# Side-chain swaps in a minibinder against heme oxygenase

The target is a Bacillaceae heme oxygenase, or possibly one domain of it: MYIVTNTVKVKEGFADGFIERFNRIGKIEEKAGFIGLEVLLTAGTTDYEEITIVTRWENKEGFLGWVGSEEFKESHAHRGGVPEFIIENKTTKYEVKVQRKPIIKEVAGS

The starting binder is a 71-residue helical miniprotein: MSEELAKAFKAIIKEVVKEYKKKYGSRGPEFVFGAAYEEAIKRLKEREGVSDEEINDEYFKLFAEVYYELQ

Predicted structure:
Amino acid sequence: MYIVTNTVKVKEGFADGFIERFNRIGKIEEKAGFIGLEVLLTAGTTDYEEITIVTRWENKEGFLGWVGSEEFKESHAHRGGVPEFIIENKTTKYEVKVQRKPIIKEVAGS
Amino acid sequence: MSEELAKAFKAIIKEVVKEYKKKYGSRGPEFVFGAAYEEAIKRLKEREGVSDEEINDEYFKLFAEVYYELQ
């Protein structure tokens, strides 16, 4: 499993509008190897807001297929620079080495 | 695209990414992707004589791969 995060710090007041962009099913859900997308709001911040977009892929090739897609190109088209409300943006890539799941216990005689 | 052209384009992509990291610092990777692609294509056309009609999905896919490798 391959995970890519994009953490974005925005000026206070801009997080809700930014998050709303992710409230609908898009083309990423149709991409080969896509596992899921989560949008996280960092708790307890002051004077700024912080969002992390987490994308989960079966492997690195799934992620590369997405960023090389026409859908990705259109959503990342040049708009004359970094929006003023963006304070920071960092992309981080992870290989999942260990994953643990909850133990599901069946009721005796079920 | 030829192996020689791909090598030249990869070199251009690395050059553009390095410059944009200096220019934008920590604000860059997601929000400058499109600008970096346009600049890389511009340099490829200027230096290698590639026409607009020759630019296709292969160039974009190579750009995206190298761009995110360098992040």
């Amino acid at each position: 499993m391959y995970i890519v995060t994009n953490t974005v710090k925005v000026k206070e007041g801009f997080a809700d509008g930014f998050i709303e962009r992710f409230n609908r099913i898009g083309k990423i859900e149709e991409k080969a190897g896509f596992i899921g997308l989560e949008v996280l709001l960092t708790a307890g911040t002051t004077d700024y807001e912080e969002i992390t977009i987490v994308t989960r892929w079966e492997n690195k090739e799934g992620f590369l297929g997405w960023v090389g897609s026409e859908e990705f190109k259109e959503s990342h088209a040049h708009r004359g620079g970094v929006p003023e409300f963006i304070i920071e943006n960092k992309t981080t890539k992870y290989e999942v080495k260990v994953q643990r799941k909850p133990i599901i216990k069946e009721v005796a005689g079920s | 695209m030829s192996e020689e052209l791909a090598k030249a384009f990869k070199a251009i992509i690395k050059e553009v990414v390095k410059e944009y990291k200096k220019k934008y610092g920590s604000r860059g990777p997601e929000f400058v992707f499109g600008a970096a692609y346009e600049e890389a294509i511009k340099r490829l056309k200027e230096r290698e004589g590639v026409s607009d009609e020759e630019i296709n999905d292969e160039y974009f896919k190579l750009f995206a791969e190298v761009y995110y490798e360098l992040q």

The site combines a helical stretch of the target around Phe63 to His76, a loop from His78 to Ile86, and a strand carrying Asn89, Thr91 and Lys93. The binder's second helix and the loop before it meet the target's loop and strand, while its third helix lies along the helical stretch. All structures and effects on binding here are a model's predictions, not measurements.

Swaps always name binder residues, and each mutant is built on and compared with the best design so far.

## The rim and the third helix

The E3K+A35E+K61R mutant is predicted to bind on par with the starting design. Binder position 3 makes no lasting contact, and Arg61 rests on target Gly68 as the lysine did. Where Ala35 grazed target His78, Glu35 hydrogen-bonds to the backbone of target Gly81, but the mutant gains nothing overall.

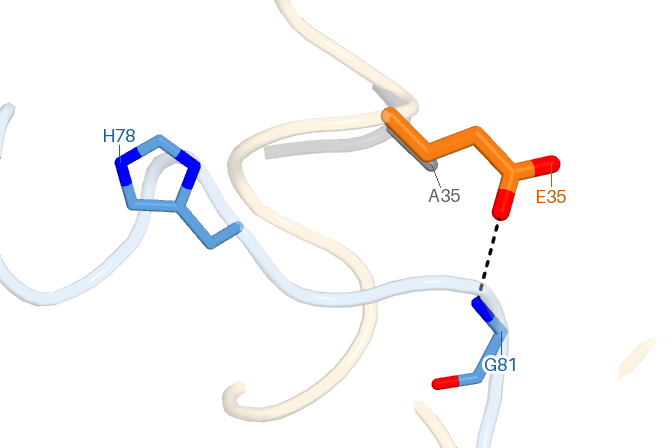
A35E near target His78 and Gly81, with the old side chain gray, the new one orange and target residues blue. The close-ups each come from a single predicted structure, whose polar contacts are dashed; a bond that most other predictions lack is treated as absent in the text.

What E65A produces is essentially unaltered predicted binding. Glutamate and alanine both only brush target Leu64, so the acid appears dispensable.

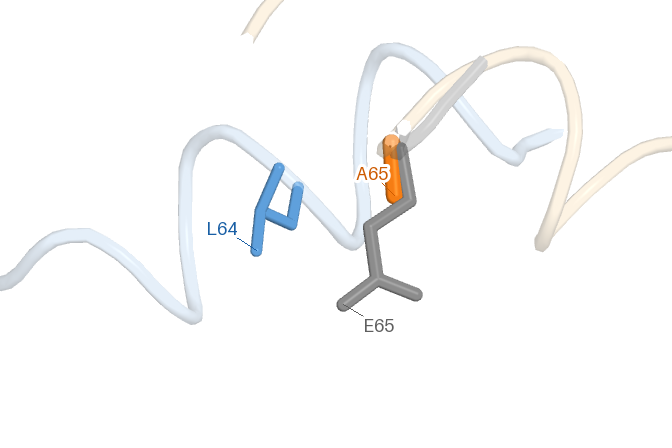
E65A beside target Leu64.

Binding-wise, A35E+F60L+Y68F is about unchanged in the model. Binder Glu35 skims the target loop, and Leu60 adds target Ser69 and Glu70 to the Gly68 and Lys73 that phenylalanine covered. Binder Phe68 loses target Thr91 but keeps Phe63, Val67 and Phe72. A like-charge approach between binder Asp57 and target Glu70 also disappears, with no net benefit.

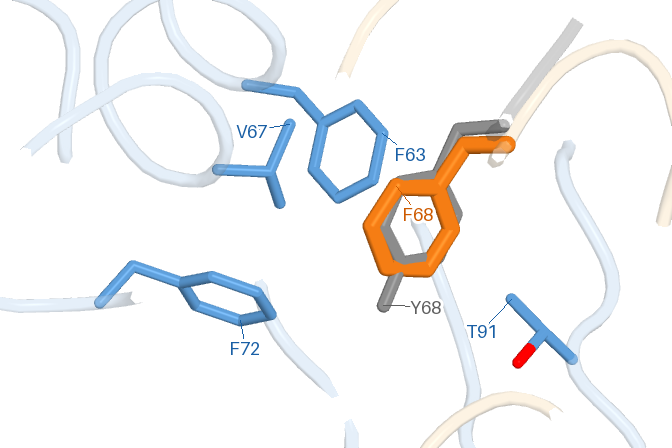
Y68F among target Phe63, Val67, Phe72 and Thr91.

## Around the target's loop

With Y24F+R27Q+G34K, predicted binding falls sharply, and the model cannot place the binder reliably. Binder Tyr24 and Arg27 had both leaned on target Val82, and Gly34 had shared a backbone hydrogen bond with target His76. Such a close approach may leave no room for lysine, though any of the swaps could be responsible.

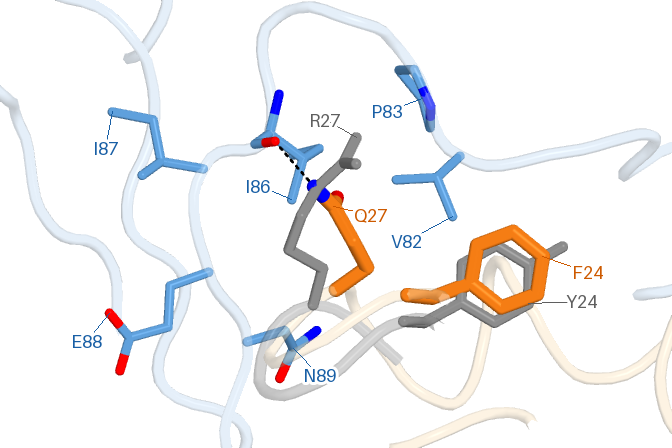
R27Q and Y24F near target Val82, Pro83, Ile86 and Ile87.

Following D52S, predicted binding is reduced. This binder loop position has no steady hold on the target with either side chain, so contacts do not explain the loss.

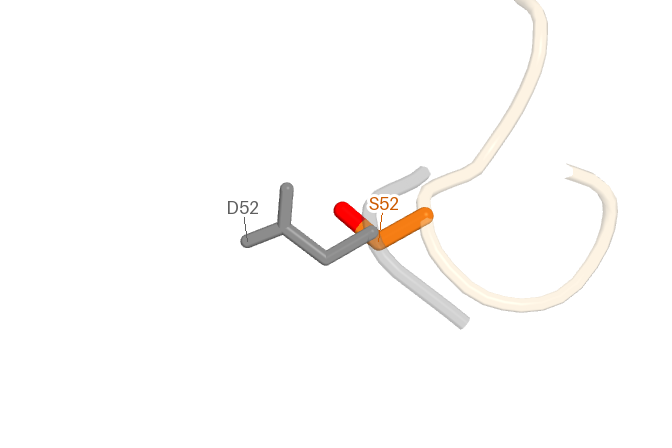
D52S, with no target residue close enough to draw.

The F31M+A35Y+E38T mutant is predicted to bind far more weakly than the best design so far, with no dependable placement. Binder positions 35 and 38 had only grazed target His78, whereas Phe31 had nestled among target Val8, Phe18, Val82, Pro83, Ile86 and Asn89. Flexible methionine may fill that largely hydrophobic pocket poorly, but it is not tested alone.

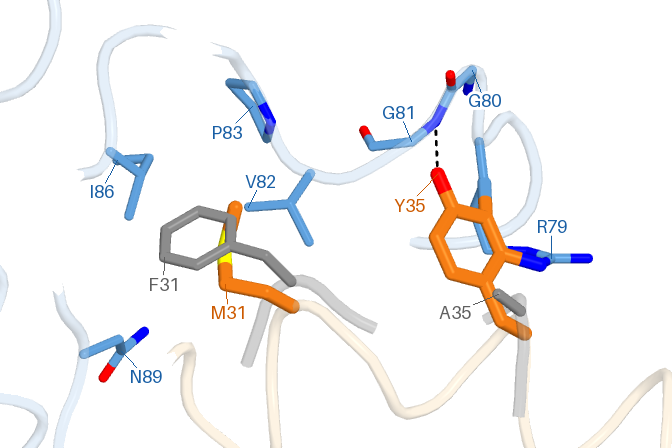
F31M and A35Y by target Gly81, Val82, Pro83 and Ile86.

R27F+F31M+K61Y produces much weaker predicted binding, again without a trustworthy arrangement. Besides removing the binder's pocket-filling ring, it replaces Arg27, which hydrogen-bonded to the backbone of target Ile86, and puts a bulky ring where Lys61 met target Gly68. The repeat of F31M raises suspicion without isolating it.

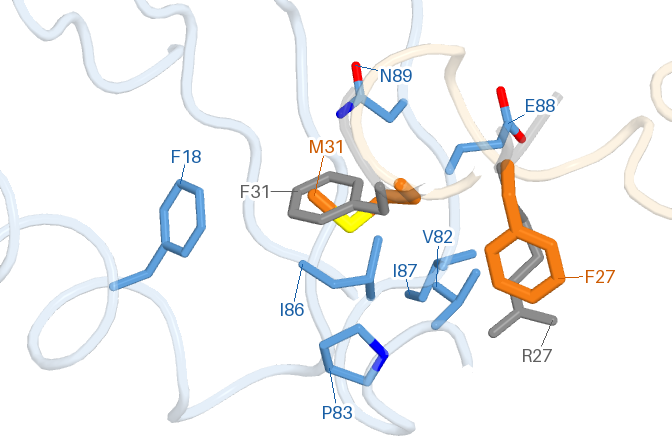
F31M and R27F near target Phe18, Val82, Ile86 and Ile87.

## Along the helical stretch and the strand

Binding-wise, A35E+F60L+E65A is predicted to be improved, and it becomes the best design so far. Binder Leu60 again spans target Gly68 to Glu70 and Lys73, Glu35 brushes target Gly80 and Gly81, and Ala65 stays marginal. Binder Tyr24 gains target Gly81, Glu30 gains a hydrogen bond to target Asn6, and Asp57 no longer crowds target Glu70. Each swap has already appeared in a neutral mutant, so the benefit may lie in the combination.

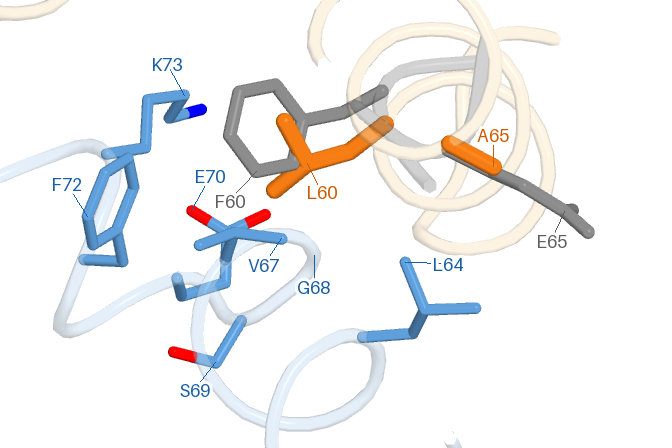
F60L and E65A along target Leu64, Gly68, Glu70 and Lys73.

With E35P+Y37Q+K61Y, expected binding drops steeply. Binder Gln37 scarcely reaches target Lys73, which the tyrosine lay against, and Tyr61 shifts from target Gly68 to Leu64 and Gly65. Proline lacks an amide hydrogen and may distort the binder's second helix, consistent with Glu30 losing its hydrogen bond to target His76. The unfavorable approach to target Glu70 also returns.

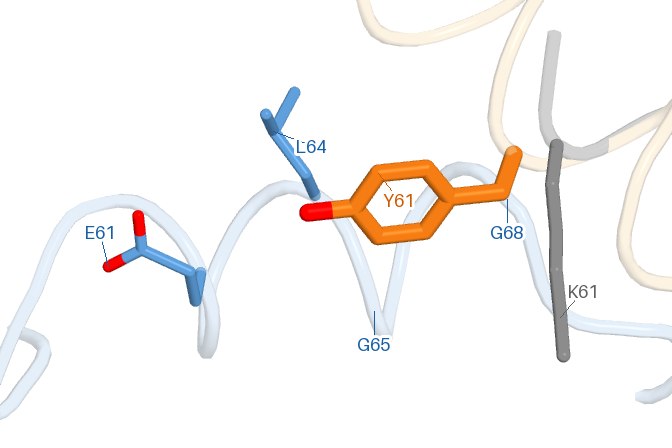
K61Y near target Leu64, Gly65 and Gly68.

Following G28D+F31M+Y68W, modelled binding is greatly reduced. Binder Trp68 keeps the tyrosine's partners, but Met31 leaves the pocket for target His78, while Asp28 moves against target Val82 and Ile86. Trading an aromatic ring for a carboxylate beside these greasy residues is plausibly costly. Binder Glu30 also loses its hydrogen bonds to target Asn6 and Asn89.

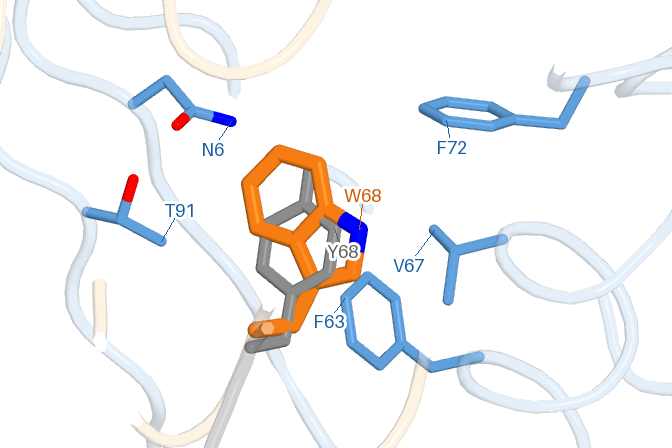
Y68W among target Phe63, Val67, Phe72 and Thr91.

The Y24K+L60Y+A64E mutant is predicted to bind much more weakly than the best design so far, and its position is uncertain. It removes the binder ring lying on target Gly81 and Val82, enlarges Leu60, and puts a charge where Ala64 met target Val67. Crowding or charge burial could contribute.

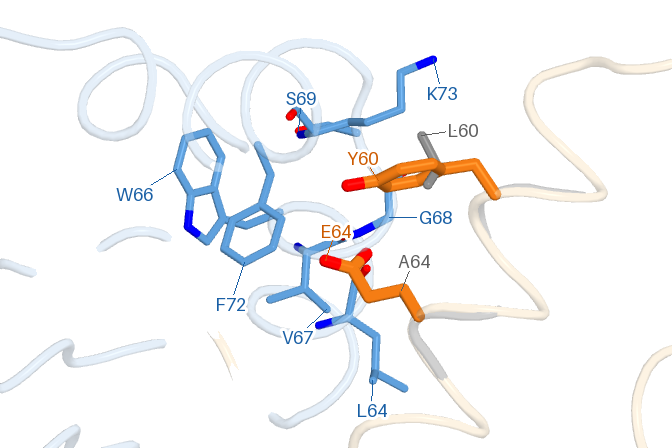
L60Y and A64E, laid onto the earlier design's pose, near target Val67, Gly68 and Lys73.

G28M+P29G+E30V produces tighter predicted binding and is carried forward. Binder Glu30 had hydrogen-bonded to target Asn6, His76 and Asn89; Val30 gives up those bonds and sits against target Phe72 and His76. Binder Met28 and Gly29 touch the target only lightly. Nearby, binder Val32 gains target Gly81, Phe33 trades target His76 for Lys73, and Glu38 forms a salt bridge with that lysine. A small nonpolar group may suit this aromatic surface better than an acid, although the reshaped binder loop could matter as much.

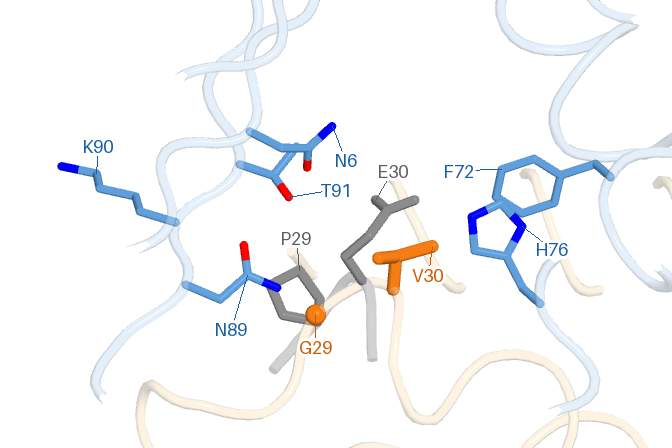
E30V and P29G near target Asn6, Phe72, His76 and Asn89.

## The aromatic contacts and their neighbors

Binding-wise, Y24W+F33T+Y68D is severely impaired in the prediction. Binder Trp24 preserves the tyrosine's contacts, but Thr33 loses target Lys73. Binder Asp68 gains a salt bridge with target Lys93 while letting go of Val67, Phe72 and Thr91. The ion pair seems poor compensation for the lost packing.

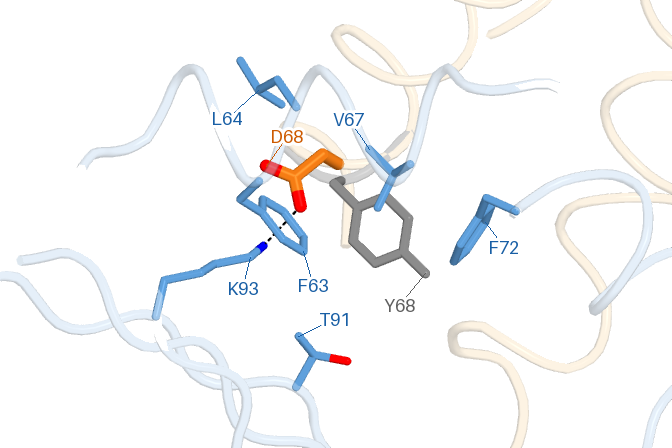
Y68D near target Phe63, Val67, Phe72 and Lys93.

With F31L+Y37D+K61T, computed binding goes down a long way. Binder Leu31 retains only target Ile86 from the pocket, and Thr61 hardly reaches target Gly68. Binder Asp37 forms a salt bridge with target Lys73, but Glu38 loses its own. Leucine is hydrophobic too, so the pocket may need the breadth of a ring.

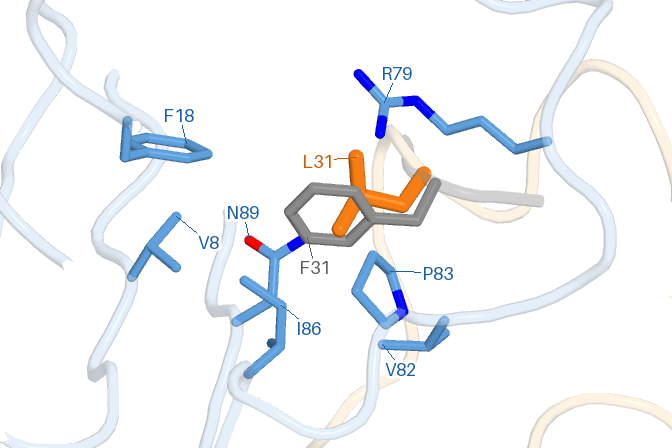
F31L by target Phe18, Val82, Pro83 and Ile86.

Following F31K+G34E+A64P, predicted binding is drastically reduced, and no credible complex emerges. Each swap carries a risk: lysine brings charge to the pocket, glutamate adds bulk at the close approach to target His76, and proline interrupts the binder's third helix opposite target Val67.

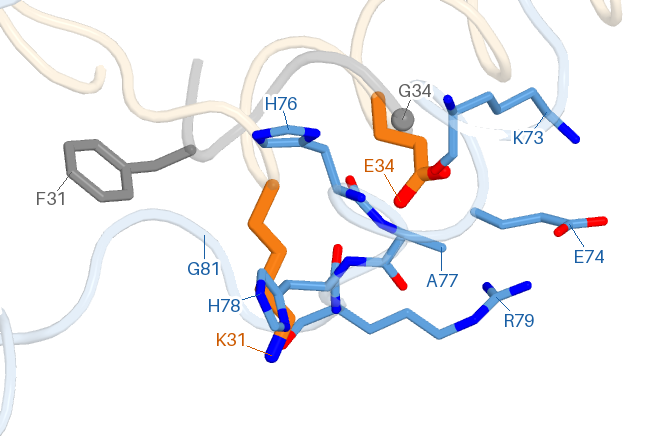
F31K and G34E, laid onto the earlier design's pose, near target His76, His78 and Gly81.

The Y67F mutant is predicted to bind more strongly than the best design so far, and takes its place. Neither ring makes steady contact with the target. Elsewhere, binder Glu35 gains a hydrogen bond to the backbone of target Gly80, and Gln71 settles on target Thr91. The effect is presumably indirect, perhaps through the packing of the binder's own helices.

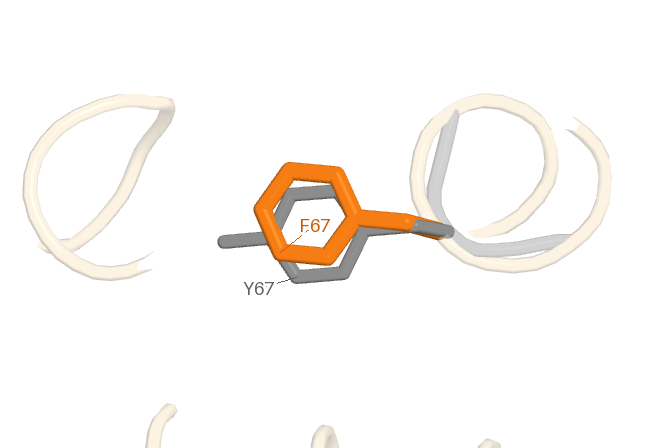
Y67F, with no target residue close enough to draw.

E38D+K61R+Y68F produces little change in predicted binding and is not kept. Binder Glu38, which by now just grazes target Arg79, becomes an aspartate that forms a salt bridge with it. Binder Arg61 stays on target Gly68, while Phe68 again gives up only target Thr91. The tyrosine hydroxyl looks optional, though gains and losses could be cancelling.

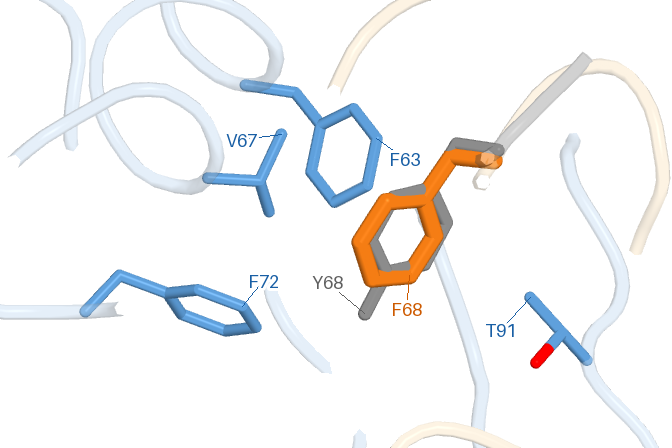
Y68F beside target Phe63, Val67, Phe72 and Thr91.

Binding-wise, Y68N is predicted to be impaired. Binder Asn68 keeps target Phe63, Val67 and the backbone hydrogen bond to Lys93, but misses Phe72 and Thr91. Binder Val30 and Gln71 lose their respective contacts with those last two residues as well. This lone swap suggests that a small polar group cannot replace the ring.

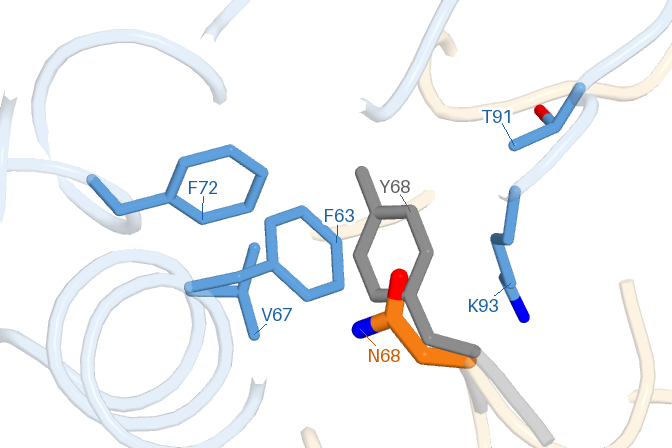
Y68N near target Phe63, Val67, Phe72, Thr91 and Lys93.

## What the target wants

The best design overall carries G28M+P29G+E30V+A35E+F60L+E65A+Y67F. It is predicted to bind far better than the start, with a confidently modelled interface.

Its sequence is: MSEELAKAFKAIIKEVVKEYKKKYGSRMGVFVFGEAYEEAIKRLKEREGVSDEEINDEYLKLFAAVFYELQ

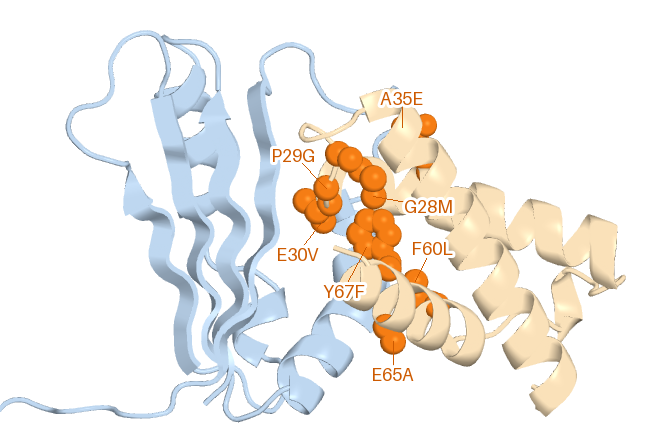
The final complex, with the target pale blue, the binder pale orange and side chains that differ from the start as orange spheres.

The predictions favor two aromatic anchors on the binder. Phe31 fills the pocket lined by target Phe18, Val82, Pro83 and Ile86; every mutant replacing it fares far worse, though all carry other swaps. Tyrosine or phenylalanine at binder position 68 covers target Phe63, Val67 and Phe72.

Between the anchors, the favored binder has compact nonpolar Val30 and Leu60, aromatic Phe33 and Tyr37 against target Lys73, and small Gly34 and Ala64 where the chains run close. Binder Tyr24, Arg27 and Glu35 hold the target's loop, the latter two by hydrogen bonds to its backbone, while Ser26 pairs with target Asn89. Most of this support comes from contacts and combined swaps. Single swaps also favor binder Asp52 and Phe67, both away from the interface.

The predictions argue against prolines within the contacting helices, bulk or charge at the close approaches, and giving up aromatic packing for a salt bridge.